Designing a minibinder against a Methylobacter YqcC family protein

The target is a YqcC family protein from Methylobacter.

Target sequence: MVCDKRQRIAELLFDVEVQLRRLNYWQVTVPSIEALSSGLPFSCDTLTFPQWLQFIFLPKMHNLIECSAPLPTACAITPYAKEYFKRTDAGVQTLLAHLNEIDTLLTDL

Starting minibinder: DDDDVYQLALGLRFGPDGAFDLVEFRLYREDGRAVLELLRRVDPRDPRAVERAQRRARRSRRRAARRLRR

Co-folded model of the target and the binder:
Amino acid sequence: MVCDKRQRIAELLFDVEVQLRRLNYWQVTVPSIEALSSGLPFSCDTLTFPQWLQFIFLPKMHNLIECSAPLPTACAITPYAKEYFKRTDAGVQTLLAHLNEIDTLLTDL
Amino acid sequence: DDDDVYQLALGLRFGPDGAFDLVEFRLYREDGRAVLELLRRVDPRDPRAVERAQRRARRSRRRAARRLRR
Repeated sequence: MVCDKRQRIAELLFDVEVQLRRLNYWQVTVPSIEALSSGLPFSCDTLTFPQWLQFIFLPKMHNLIECSAPLPTACAITPYAKEYFKRTDAGVQTLLAHLNEIDTLLTDL
Repeated sequence: DDDDVYQLALGLRFGPDGAFDLVEFRLYREDGRAVLELLRRVDPRDPRAVERAQRRARRSRRRAARRLRR
């Protein structure tokens, strides 16, 4: 039962990156500073959900883990992810599974 | 056909220096797209506020399940 949930989350964050690359969502072009400065959850007004994962969620989570800082609890990424990808049949099931496991670990903190 | 699927959830918002907070939102579909309706900020360091928001989320899922049966 005692496991390093933070290390497991870090592994899942890399798995999310792998899936973003596999699905051709990983982009080289960085969004504008204004797009990265959204005041809305998931930056839903300025970024696509994959962009939010790549440019906001993954870097911020890795930094929190590296600094031993508190992680968000009660995070609910999976509901939005499922609705975002609902009309996409491009094999997103593995990505969704990784996000769901992250949600579960964060809620269980 | 997905118009009956709505729920409450806690979304994540990051600020500078690794700061973050939670935002309660309503999630539904409109014209085939996921739509977020923002409701209120929830302080992640306030466990009672978080628990209240999670309880609202659970209630909304049960309500959504009941409407799908109609």

All structures and outcomes here come from computational prediction, with nothing measured in the lab.

Problem: In round 1, what does D2->E + V5->I do in the binder's opening loop?

Solution: Predicted binding is essentially unchanged. Neither position holds a steady contact with the target before or after, and the starting design remains the current lead.

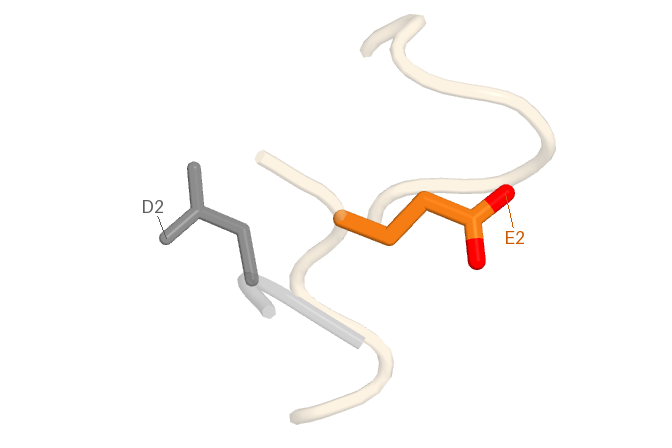
D2->E, with the old binder overlaid on the new pose and no target residue in range; close-ups show old side chains in gray, new ones in orange and target residues in blue. Only one of the repeated predictions is pictured each time, with dashes for its possible hydrogen bonds; some don't hold up in repeat predictions, and the text doesn't count them.

Problem: Round 2 tries R29->L on the binder's second strand. What happens?

Solution: Predicted binding is reduced, and the model cannot place the binder reliably. R29 forms a salt bridge with target E83 and hydrogen bonds to its backbone. Leucine can do neither, which probably outweighs removing a positive charge near target K86 and R87.

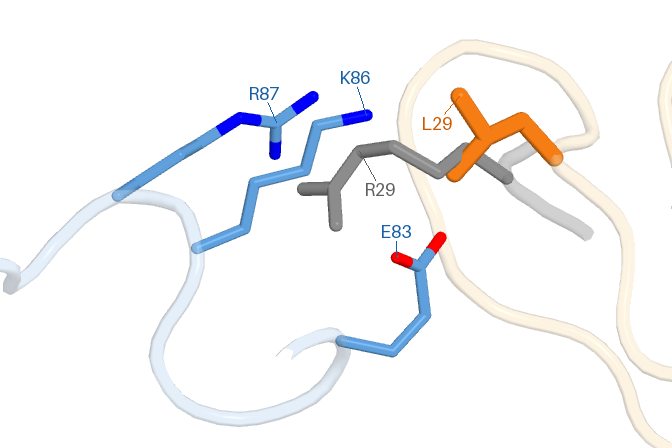
R29->L with target E83, K86 and R87.

Problem: How does F25->Y + L36->V, on the second and third strands, fare in round 3?

Solution: The pair improves predicted binding and becomes the current lead. Y25 keeps the ring's contact with target F42, reaches P41 and adds a hydrogen bond to the backbone of A76, plausibly through its hydroxyl. V36 still touches target C44 and Y80 and adds P41. Either substitution could be responsible. Meanwhile, binder L12 loses its backbone hydrogen bond with target F42 and its contact with W52.

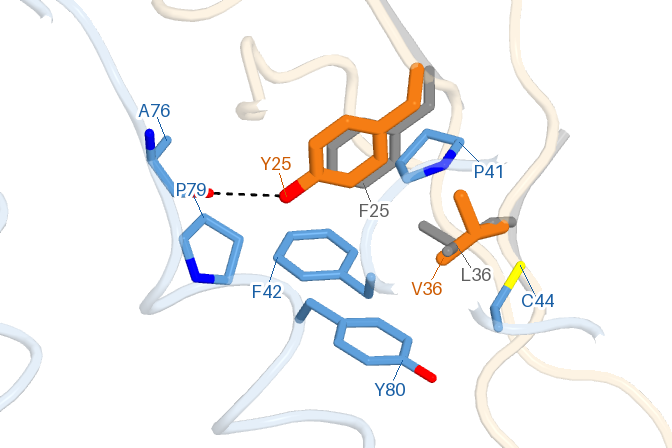
F25->Y + L36->V with target P41, F42, C44, A76 and Y80.

Problem: What does R29->L do to this new lead in round 4?

Solution: Again, predicted binding is reduced. Leucine rests against target E83, but the salt bridge and hydrogen bond are gone, suggesting that nonpolar contact is a poor replacement for them. R29 stays.

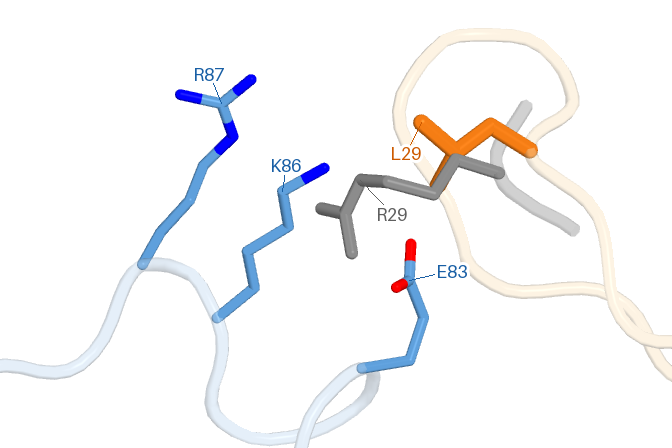
R29->L beside target E83, K86 and R87.

Problem: Round 5 makes D17->Y in the loop between the first two strands. What follows?

Solution: Predicted binding stays about level. The aspartate has no lasting target contact, and the tyrosine only grazes target K60, apparently too little to matter. The substitution is not kept.

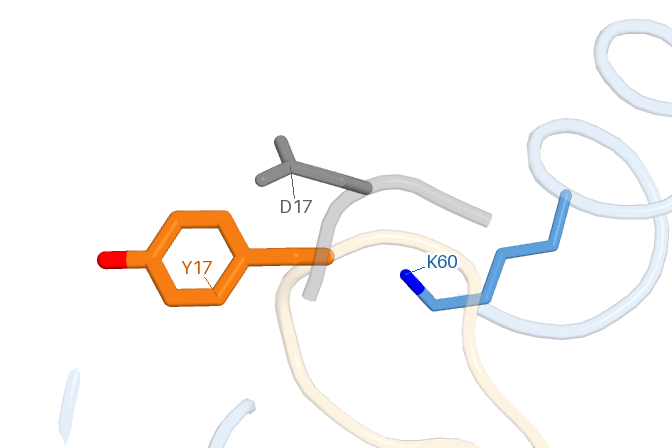
D17->Y near target K60.

Problem: What is the effect of Q7->Y on the first strand in round 6?

Solution: It reduces predicted binding and is dropped. Glutamine brushes target P79 and E83, while tyrosine settles against P79. Farther along, binder G15 loses its backbone hydrogen bond to target K60, so the larger ring may gain locally at the expense of the fit elsewhere.

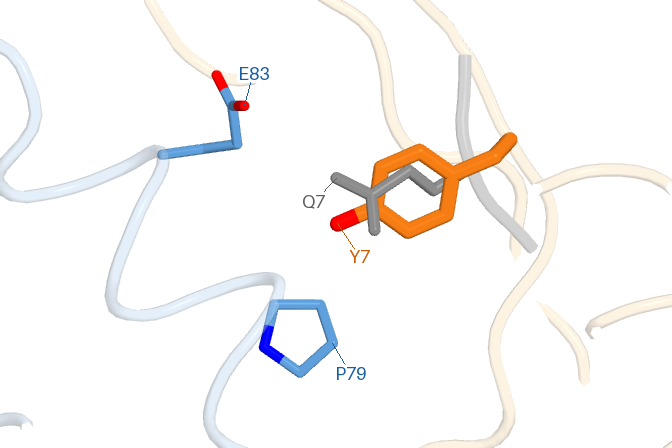
Q7->Y with target P79 and E83.

Problem: Round 7 brings L10->I + F14->E to the first strand. How does the design respond?

Solution: Predicted binding is greatly improved, making this the current lead. I10 keeps the backbone hydrogen bond with target A76 and the contact with A74, and adds C75. F14 lies against target I56, F57, K60 and M61, whereas E14 retains I56 and forms a salt bridge with K60. Binder L12 regains its hold on target F42 and W52 and also reaches I77. Replacing the ring may let the strand seat better, though this round cannot separate the two substitutions.

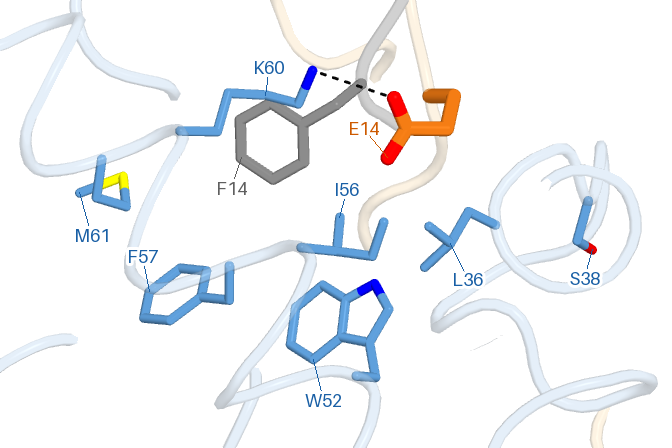
F14->E with target W52, I56, F57, K60 and M61.

Problem: Where does I10->R + F20->L, on the first and second strands, take the design in round 8?

Solution: Predicted binding is sharply reduced, with no dependable pose, and the lead stands. I10 sits against the small target residues A74 and C75, an awkward setting for a long, charged arginine. F20 covers target F57, K60, M61, L64 and P72, a mostly nonpolar patch that leucine may underfill. Either could explain the loss.

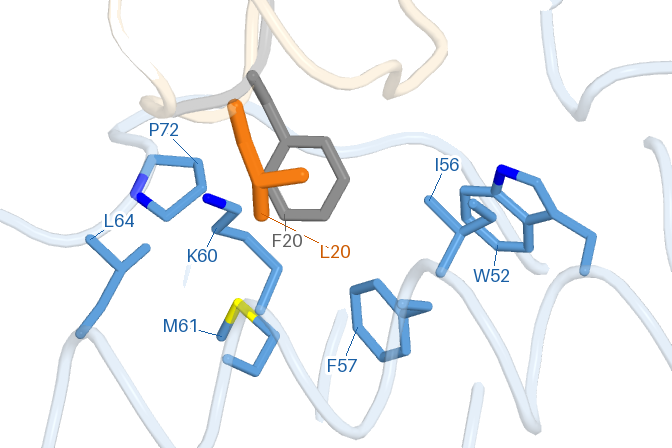
F20->L with target F57, K60, M61, L64 and P72.

Problem: Round 9 tests E14->D + L27->E, also on the first two strands. What is the result?

Solution: The pair greatly reduces predicted binding and is discarded. The shorter D14 keeps the salt bridge with target K60 but loses I56. E27 gives up leucine's contacts with target P79, Y80 and E83, perhaps because it is repelled by E83. Binder I10 also loses its backbone hydrogen bond with target A76. The blame cannot be divided between the substitutions.

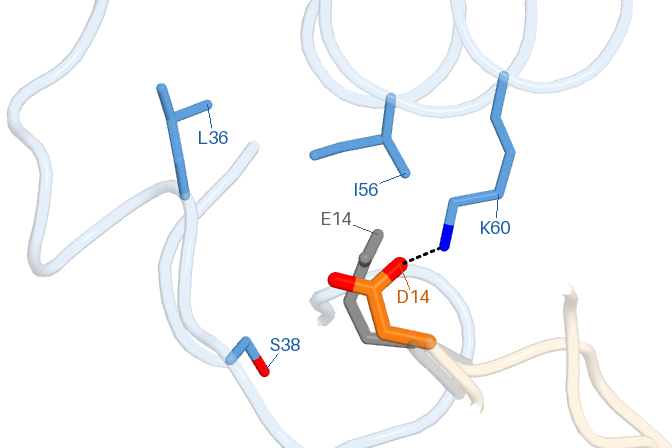
E14->D with target I56 and K60.

Problem: What comes of R69->A, near the end of the binder's helix, in round 10?

Solution: Predicted binding is improved, and A69 joins the current lead. Neither side chain has a steady target contact, so the contacts do not explain the gain.

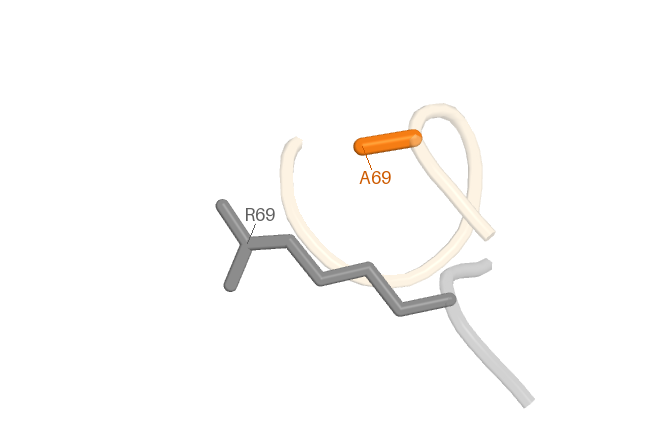
R69->A, with the old binder overlaid on the new pose and no target residue close enough to draw.

Problem: In round 11, how does E14->F + R29->L perform?

Solution: There is a large reduction in predicted binding, and neither is kept. The salt bridges to target K60 and E83 both disappear. F14 spreads over target I56, F57, K60 and M61, while binder L12 loses F42 and W52. Since R29->L is already unfavorable alone, the share due to F14 is unclear here.

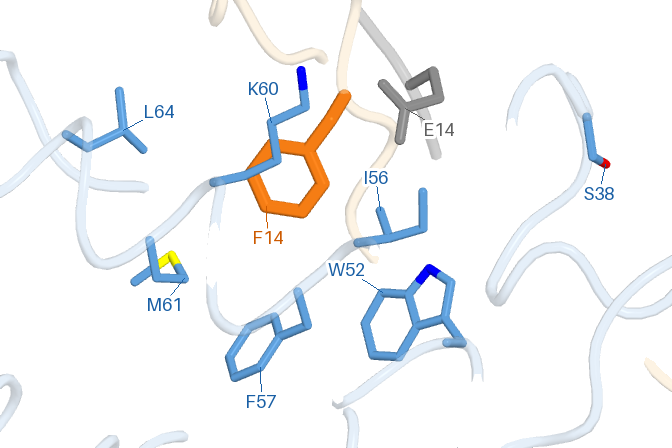
E14->F with target W52, I56, F57, K60 and M61.

Problem: What does R13->F on the first strand do in round 12?

Solution: Predicted binding is much reduced, so R13 stays. Arginine lies against target G39, which the ring hardly reaches. The binder shifts, I10 loses target C75, and L12 loses F42 and W52. The flexible arginine may fit beside this target loop in a way that a rigid ring cannot.

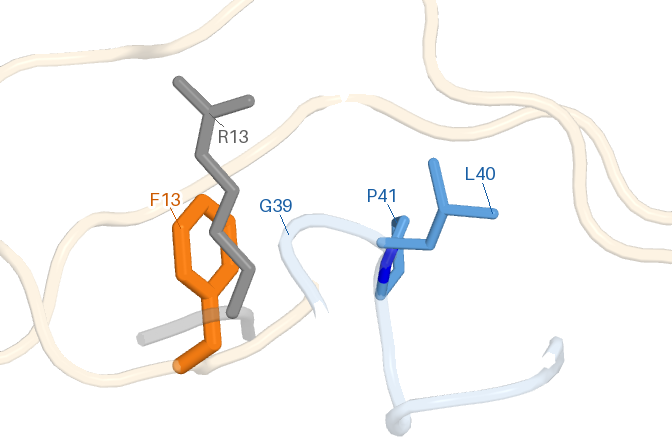
R13->F with target G39, L40 and P41.

Problem: Round 13 makes L27->V on the second strand. How does it compare?

Solution: Improved predicted binding makes this the current lead. Valine touches the same target P79, Y80 and E83 as leucine. Binder Y25 gains a hydrogen bond to the backbone of target Y80, and A19 takes over from G18 in bonding to target K60. Valine is compact and favors strands, so it may let the sheet settle more snugly.

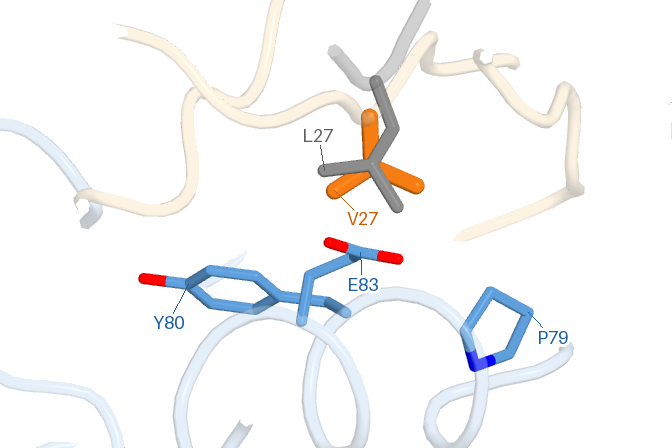
L27->V with target P79, Y80 and E83.

Problem: What happens with Q7->L + R13->F, both on the first strand, in round 14?

Solution: Predicted binding is heavily reduced, and the lead holds. The pose changes, taking position 7 from the edge of target P79 to A74, and position 13 from target G39 to K60 and L64. Binder I10 loses target A74, C75 and its backbone bond with A76, suggesting a strand out of register. R13->F is damaging alone, so the role of L7 is uncertain.

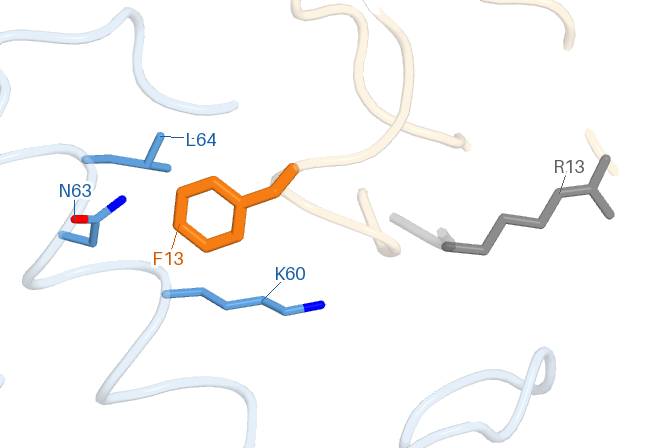
R13->F, with the old binder overlaid on the new pose, beside target K60, N63 and L64.

Problem: Round 15 combines E14->F with G18->D in the neighboring loop. What is the outcome?

Solution: This pair reduces predicted binding by a wide margin and is set aside. G18 only skims target K60 and L64, while D18 forms a salt bridge with K60 and a hydrogen bond to N63. Yet with F14 against the target helix, binder L12 again loses target F42 and W52. A salt bridge from the loop does not appear to compensate.

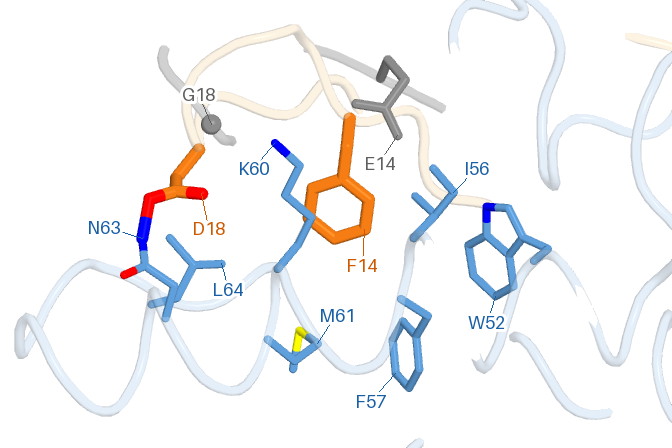
E14->F + G18->D with target I56, F57, K60, M61 and N63.

Problem: What does E14->F do by itself in round 16?

Solution: Predicted binding is strongly reduced, and E14 is retained. The ring touches more of the target helix, but the salt bridge with K60 goes, as do binder L12's contacts with target F42 and W52. This isolates position 14 and suggests that glutamate supplies much of the gain in round 7. More contact at one position need not mean a better interface.

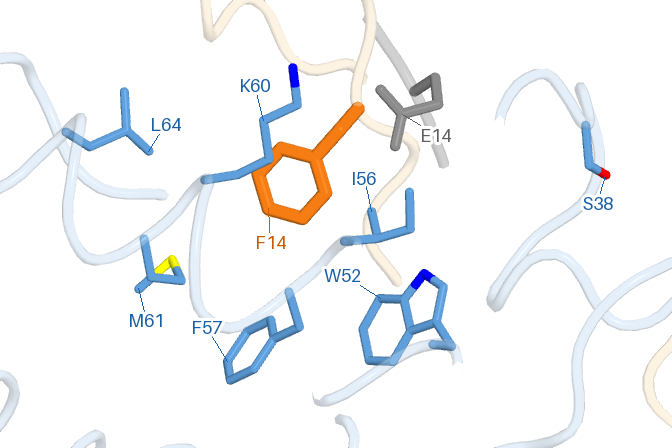
E14->F with target W52, I56, F57, K60 and M61.

Problem: How does A19->V, at the start of the second strand, fare in round 17?

Solution: The substitution greatly reduces predicted binding and is not kept. The backbone of A19 hydrogen bonds to target K60, whereas V19 makes only glancing contact. The branched side chain may disturb the turn that presents this backbone.

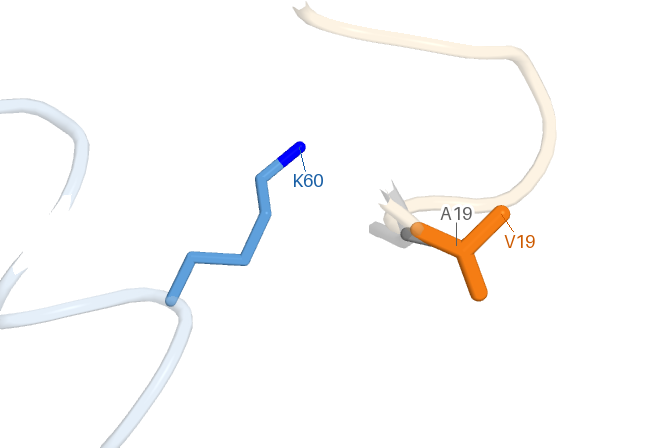
A19->V beside target K60.

Problem: Round 18 tries D21->E on the second strand. What is its effect?

Solution: Predicted binding is about the same, and D21 stays. Neither acid engages the target steadily. The backbone bond to target K60 passes from binder A19 to G18, which suggests that either can supply it.

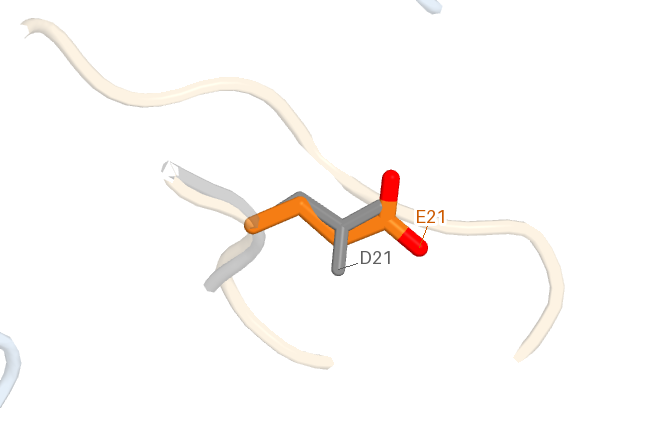
D21->E, with no target residue close enough to draw.

Problem: What does R13->F + E14->F do in round 19?

Solution: A large reduction in predicted binding rules out the pair. F13 does lie against target G39, as arginine does, but F14 gives up the K60 salt bridge. Binder I10 loses target C75, and L12 loses F42 and W52. Each substitution is also unfavorable alone.

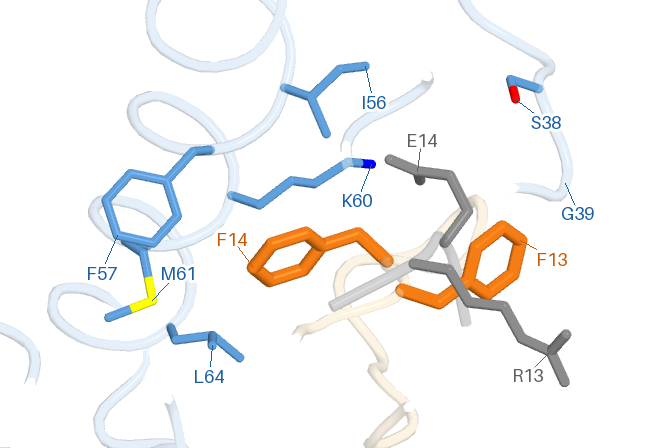
R13->F + E14->F with target G39, I56, F57, K60 and M61.

The best design is the lead from round 13, carrying L10->I + F14->E + F25->Y + L27->V + L36->V + R69->A. Its interface is modelled with confidence, and its predicted binding is greatly improved over the start.

Final minibinder: DDDDVYQLAIGLREGPDGAFDLVEYRVYREDGRAVVELLRRVDPRDPRAVERAQRRARRSRRRAARRLAR

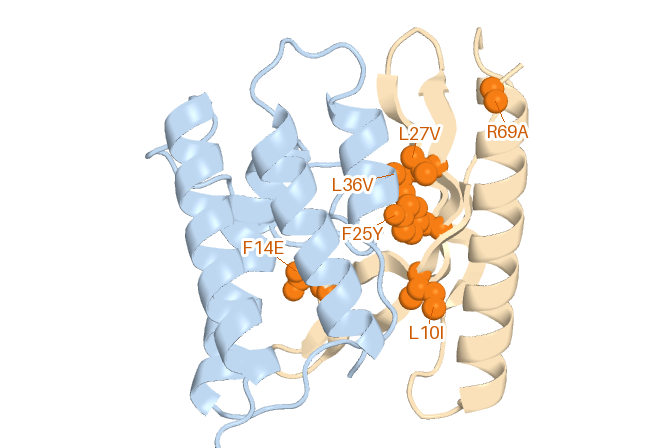
The final complex, with the target in pale blue, the binder in pale orange and side chains that differ from the start as orange spheres.

The predictions favor a binder whose first strand pairs with the target's loops, through backbone hydrogen bonds from I10 to target A76 and from L12 to target F42. Nonpolar side chains surround these bonds: binder I10 against target A74 and C75, L12 against W52, F57, P72 and C75, and the F20 ring across F57, M61, L64 and P72. Across the sheet, the favored design has tyrosine at binder position 25, bonding to the target backbone at A76 and Y80, and compact valines at 27 and 36 against target Y80.

At the edges, the predictions favor glutamate at binder position 14 for target K60, arginine at 29 for target E83, arginine at 13 beside target G39, and a small alanine at 19. They disfavor phenylalanine at 13 or 14, tyrosine at 7, valine at 19 and leucine at 29. Charged residues at 10 and 27 also look risky, though each is tested only alongside another substitution.